The target is an ArsR family transcriptional regulator from Actinomycetes.

Target sequence: MIDSKTVEATNAVSGPIEVLQAIADPVRWTVLDLLAEAPRCVCKLQDQIPIAGNLLSYHLKVLREAGLITSVRRGRWIDYSLADDARERMLATLPGAGAPASTDTRRSDTRRTLTES

Starting minibinder sequence: DEEAVKKLFEAAVEAFKAAVKSGKSKEEAFKIYDEKVEEALKKAGGDDEAVIDLLEQFNEAADDFLEKQ

Structure prediction before any mutation:
Amino acid sequence: MIDSKTVEATNAVSGPIEVLQAIADPVRWTVLDLLAEAPRCVCKLQDQIPIAGNLLSYHLKVLREAGLITSVRRGRWIDYSLADDARERMLATLPGAGAPASTDTRRSDTRRTLTES
Amino acid sequence: DEEAVKKLFEAAVEAFKAAVKSGKSKEEAFKIYDEKVEEALKKAGGDDEAVIDLLEQFNEAADDFLEKQ
């Protein structure tokens, strides 16, 4: 039972950091943004993200492995979608879960202390 | 058997290339490709990540070939 801390501690707690690492890239952020609007195939993603196809495939793989997107095969076509829980998982990456990332409401000391004091 | 599935995808791309080189239309060449891709997908038995990766890889190879024609 003592080692369960080392084993199960990796389950729910470590997921937020892995999600953060997956979205911390301009290309992957753009992919997520586009998929938030609608499911898209690779060709539709490439219309908005003019990078090499193998590089786009790499980014899609990183997002799939992080559980942030899902794929549905349609013949030779692959349609990507935002995973059902992707928004919740991304939100959970923030320390304090549910608090705004902005500092405008925090203990009156923000980078913009010029306006508060 | 991942190697067997990969060889079937390779065969699909080679058949596609041969169809294009022989003067078939893009539509006819992709019809041939699609048939062979379906064969590879049936051999794989499912759409796990390795199969999706292979499908994307070989779709890219077919598209790249067309762009250079």

All structures and binding effects here are computed, so they are presumably sensible estimates, but none has been measured.

What happens when the binder's Glu56, in helix 3, is swapped to Asn? Predicted affinity decreases, and the starting design remains the baseline. Glu56 lies against target Ile78 and Tyr80 and hydrogen-bonds to the tyrosine. With Asn, the binder cannot be placed reliably on the target, perhaps because the shorter side chain covers less of that surface.

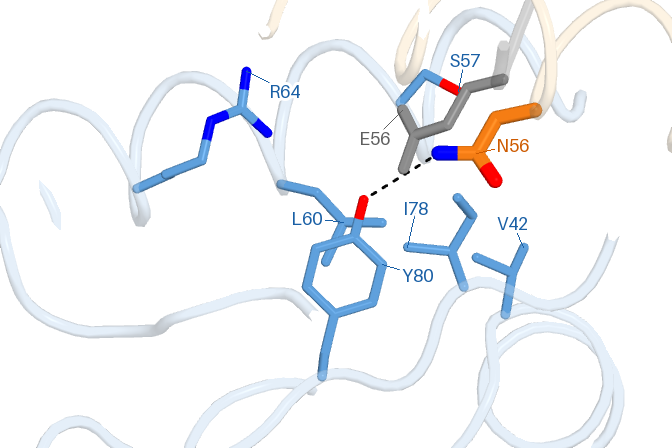
Glu56 to Asn is shown near target Ser57, Ile78 and Tyr80, with the old side chain gray, the new one orange and target residues blue. In every panel, a dashed line is a polar contact in that particular model; the text counts only contacts that most of the models share.

How does the binder fare with Leu41 to Glu in helix 2 and Asp53 to Ala in helix 3? The calculation strongly disfavors the pair. Leu41 rests on target Arg73, while Asp53 forms salt bridges with target Lys61 and Arg64. Alanine cannot keep those bridges, but the new complex is uncertain, and either swap could be responsible.

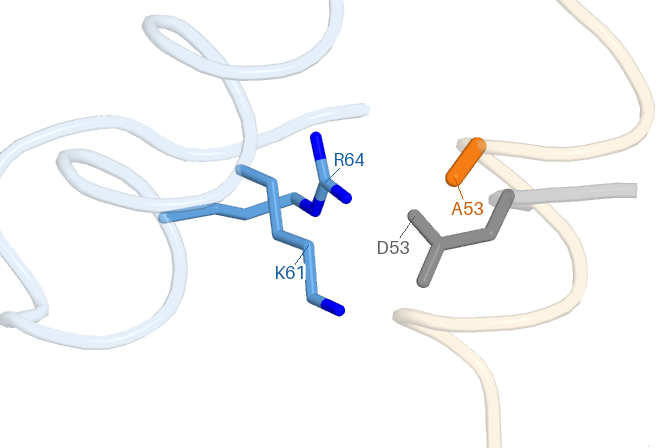
Asp53 to Ala is shown with target Lys61 and Arg64.

What do Leu55 to Trp and Asn59 to Trp, both in helix 3, do together? Predicted affinity falls sharply. Leu55 nestles among target Arg73, Arg76 and Ile78, and Asn59 hydrogen-bonds to the backbone of that Arg76. No dependable arrangement emerges for the variant, possibly because two bulky rings crowd this patch.

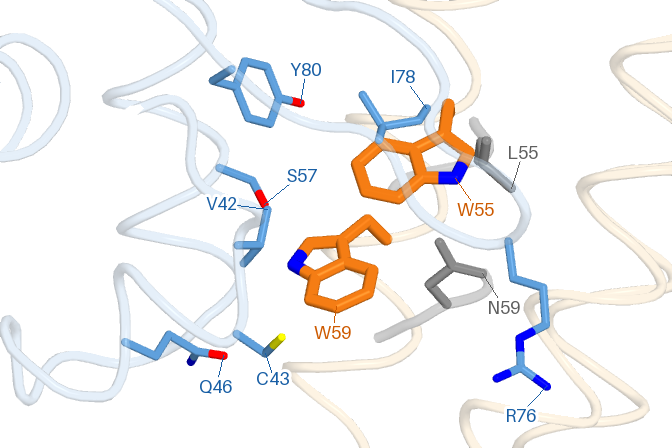
Leu55 to Trp and Asn59 to Trp appear near target Val42, Arg76 and Ile78.

What follows from Glu38 to Asn in helix 2 with Ile52 to Val in helix 3? The modelled interaction gets much weaker. Glu38 only grazes target Arg73, whereas Ile52 sits against target Ile78. Trimming that hydrophobic contact is a plausible cost, though the swaps are not separated and the binder's position becomes unclear.

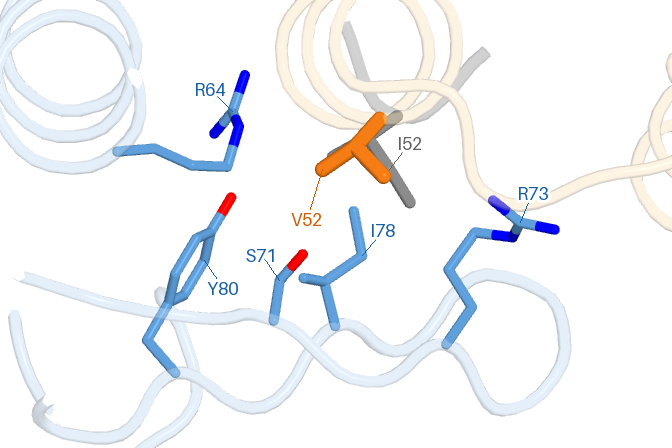
Ile52 to Val is drawn beside target Ser71, Arg73 and Ile78.

How does Leu55 to Gln compare with the baseline? It is predicted to diminish binding. Gln still touches target Arg73 and Ile78, and adds hydrogen bonds to Arg73 and the backbone of target Gly75 and Arg76, but loses leucine's packing against Arg76. The new bonds may not repay the cost of taking a polar amide out of water.

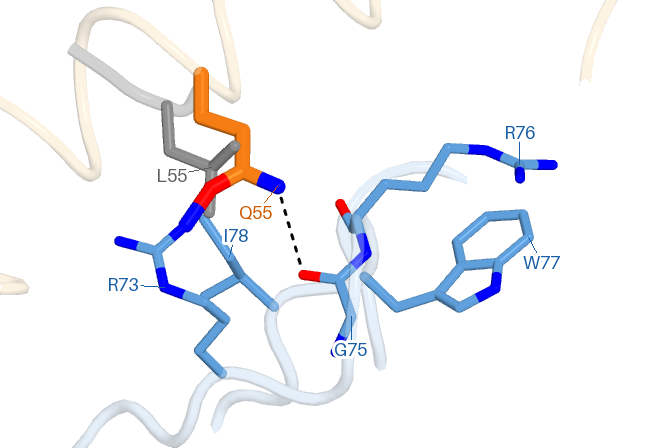
Leu55 to Gln appears among target Arg73, Gly75, Arg76 and Ile78.

What if Glu56 to Asn comes with Glu60 to Asn, one turn along helix 3? Predicted affinity rises greatly, and both swaps enter the baseline. Asn56 keeps the hydrogen bond to target Tyr80. Glu60 touches target Gly53 and bonds to the backbone of target Asn54, whereas Asn60, still against Gly53, bonds to its backbone and to target Asn54 and Ser57. Since Asn56 alone is disfavored, Asn60 makes the difference, probably because its amide can both donate and accept hydrogen bonds.

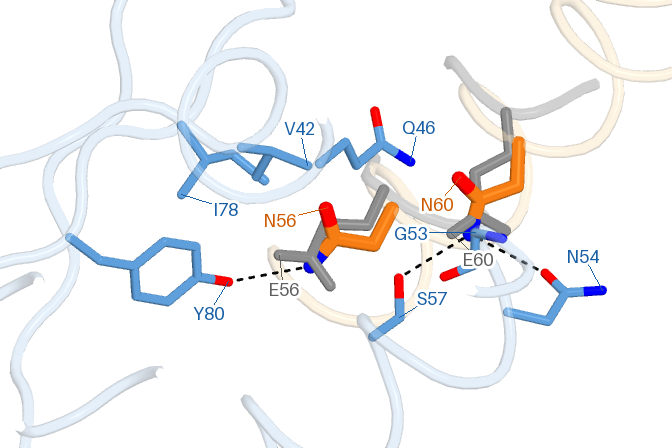
Glu56 to Asn and Glu60 to Asn are shown with target Gly53, Asn54, Ser57 and Tyr80.

On this baseline, what is the effect of Asn56 to Leu with Asn59 to Tyr? The calculation heavily disfavors it. The asparagines hydrogen-bond to target Tyr80 and the target's Arg76 backbone, respectively. Leucine's side chain cannot make such a bond and tyrosine may be too long, but there is no trustworthy complex to confirm either idea.

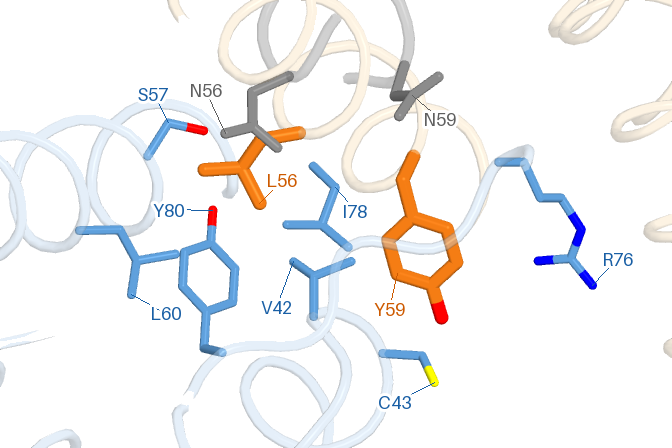
Asn56 to Leu and Asn59 to Tyr appear with target Arg76, Ile78 and Tyr80.

What about Asp47 to Gln, in the loop before helix 3, plus Asn59 to Glu? Predicted affinity decreases steeply. Neutral Gln cannot reproduce Asp47's salt bridge to target Arg73, and Glu lacks the donor that Asn59 may use toward the target's Arg76 backbone. Either loss could matter, as the variant's placement is unresolved.

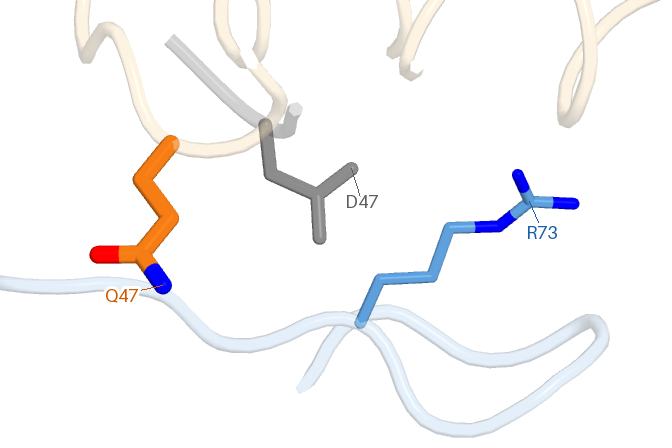
Asp47 to Gln is drawn beside target Arg73.

How does Leu41 to Met affect the complex? The modelled interaction gets stronger, so Met41 is carried forward. Both side chains lean on target Arg73, and flexible methionine may fit it more comfortably. Elsewhere, binder Glu49 gains contact with target Arg64 and Thr70 and escapes the like charge of target Glu65. Binder Asp53, however, nears Glu65 and loses its bridge to target Lys61, so the contacts give a mixed explanation.

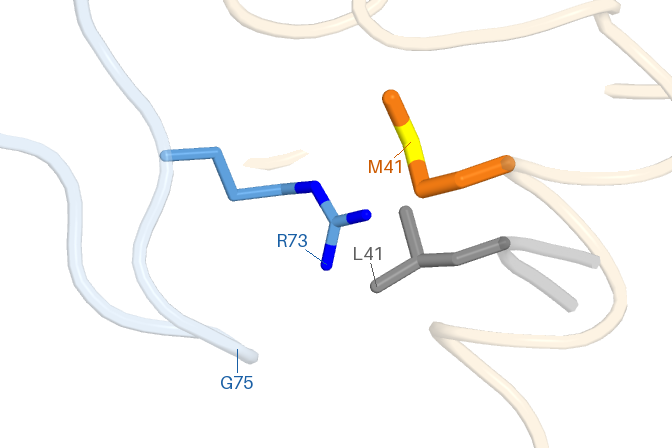
Leu41 to Met is shown with target Arg73 and Gly75.

What does Leu55 to Val do? It is predicted to diminish binding greatly. Leucine reaches target Arg73, Arg76 and Ile78, but valine reaches only Ile78. Binder Glu49 and Asp53 gain salt bridges, which apparently cannot offset the shorter reach and the packing lost at binder positions 49, 52 and 56.

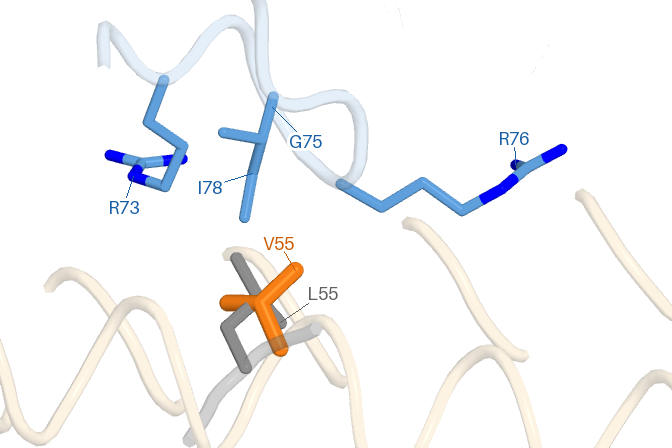
Leu55 to Val appears among target Arg73, Gly75, Arg76 and Ile78.

And if Leu55 to Val is paired with Asn60 to Leu? Predicted affinity again falls far below the baseline. Val55 retains only target Ile78, while Leu60 trades hydrogen bonds for packing against target Val42, Gly53, Leu56 and Ser57. That does not rescue the design, though valine's large penalty obscures leucine's own effect.

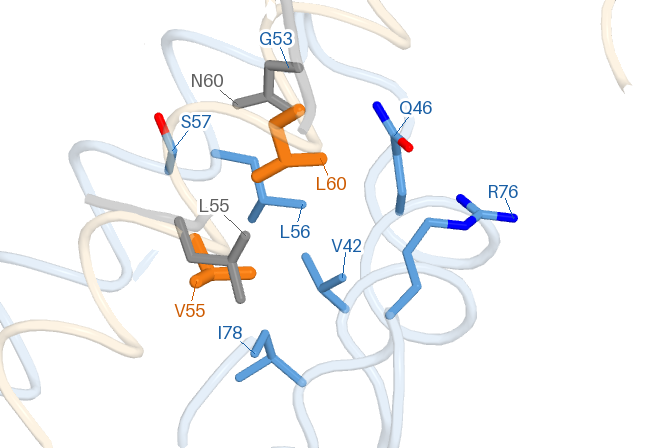
Asn60 to Leu and Leu55 to Val are drawn with target Val42, Gly53, Ser57 and Ile78.

What comes of Met41 to Phe together with Ala62 to Val in helix 3? The pair is favored by the calculation and joins the baseline. Phe41 stays on target Arg73, where an aromatic face could suit the arginine's flat, positive tip, and binder Ile52 gains contact with target Ser71. Neither residue at binder position 62 touches the target consistently, but this trial cannot exclude an indirect contribution.

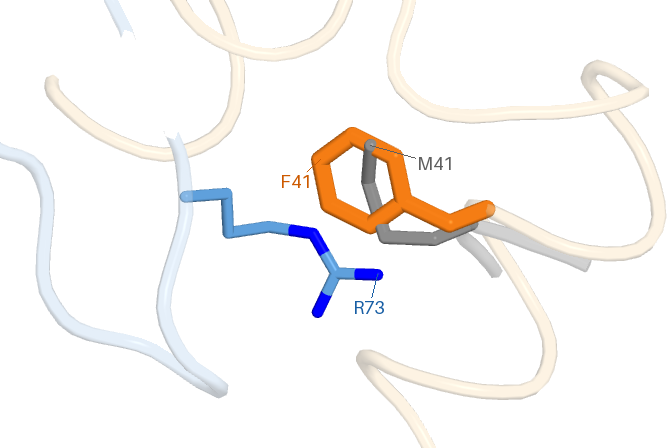
Met41 to Phe is shown beside target Arg73.

How do Tyr33 to Ser in helix 2 and Asp64 to Asn in helix 3 fare? The modelled interaction gets far weaker. Tyr33 lies against target Arg76, a contact serine loses, while binder position 64 has no lasting partner either way. Binder Glu49 also lets go of target Thr70 and Ser71. The missing ring is the likelier cause, although it is not tested alone.

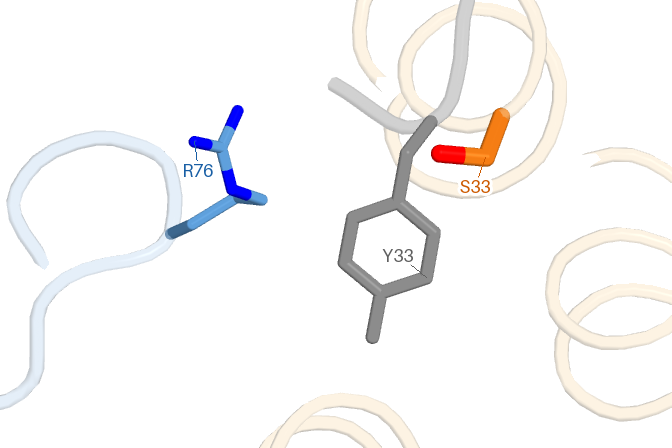
Tyr33 to Ser is drawn next to target Arg76.

What is the result of Glu49 to Asn, early in helix 3? Predicted affinity decreases. Asn preserves contact with target Arg64 and a hydrogen bond to target Ser71, but gives up target Thr70 and the bond to Ser71's backbone. Glutamate's extra length seems useful for reaching this strand.

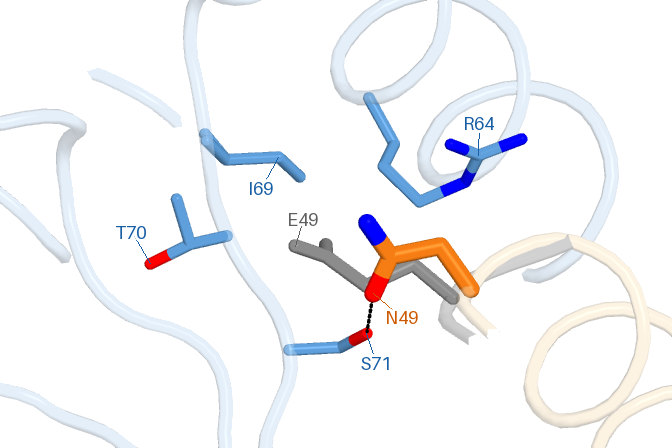
Glu49 to Asn appears with target Arg64, Thr70 and Ser71.

What happens with Asn56 to Glu, which restores the starting residue? The calculation disfavors it. Glu keeps the bond to target Tyr80 and adds one to target Ser57, yet binder Glu49 exchanges its hold on target Thr70 and Ser71 for a salt bridge to target Arg64. The opposite swap is also disfavored in the first trial, so the preference here probably depends on neighbors such as binder Asn60.

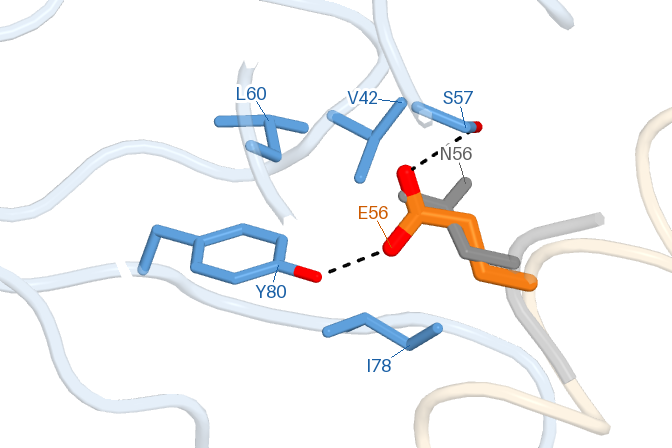
Asn56 to Glu is shown with target Ser57, Ile78 and Tyr80.

Where do Asp47 to Gly and Asn60 to Glu lead? Predicted affinity falls a long way. Glycine forfeits the salt bridge to target Arg73, and Glu60 touches target Gly53 without any of asparagine's hydrogen bonds. Binder Glu49 and Ile52 lose contacts too. Both swaps plausibly contribute, in unknown shares.

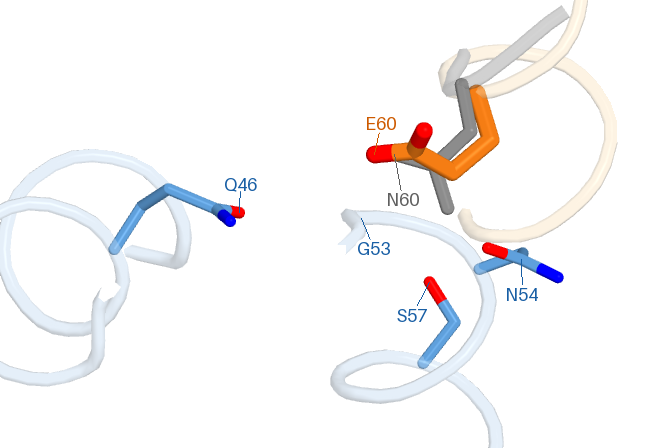
Asn60 to Glu is drawn with target Gly53, Asn54 and Ser57.

The best design overall carries Leu41 to Phe, Glu56 to Asn, Glu60 to Asn and Ala62 to Val. Its interface is modelled with confidence, and its predicted affinity is far above that of the start.

Final sequence: DEEAVKKLFEAAVEAFKAAVKSGKSKEEAFKIYDEKVEEAFKKAGGDDEAVIDLLNQFNNAVDDFLEKQ

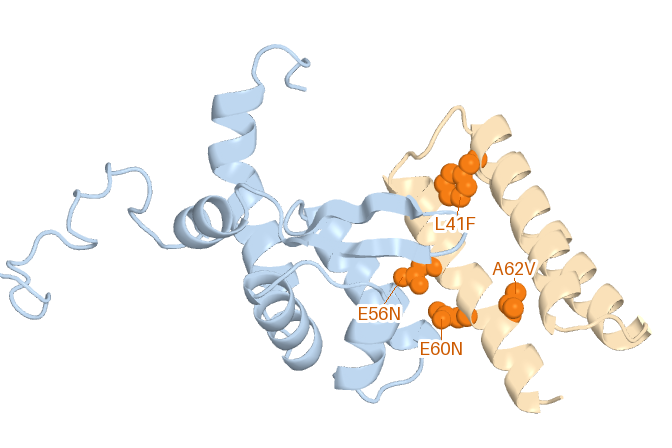
The final complex shows the target in pale blue and the binder in pale orange, with changed side chains as orange spheres.

The predictions favor a binder that surrounds target Arg73 and Arg76 with both packing surface and negative charge. Binder Phe41, Glu38 and Asp47 meet the first arginine, while Phe30, Tyr33 and Asp34 meet the second. Binder Ile52 and Leu55 supply hydrophobic contact with target Ile78, and leucine is preferred at 55 over a shorter or polar side chain.

Along helix 3, the calculation favors polar groups of suitable length: Glu49 for target Ser71, Asp53 for target Arg64, Asn59 for the target's Arg76 backbone, and Asn60 for target Gly53, Asn54 and Ser57. Asn56, facing target Tyr80, is favored only in designs that also have Asn60.

The predictions argue against shortening Glu49 and, with less certainty because the swaps come in pairs, against large rings at binder positions 55 and 59, smaller residues at 33 and 52, or removing the acids at 47 and 53. Extra hydrogen bonds or salt bridges need not raise predicted affinity when existing contacts are lost in exchange.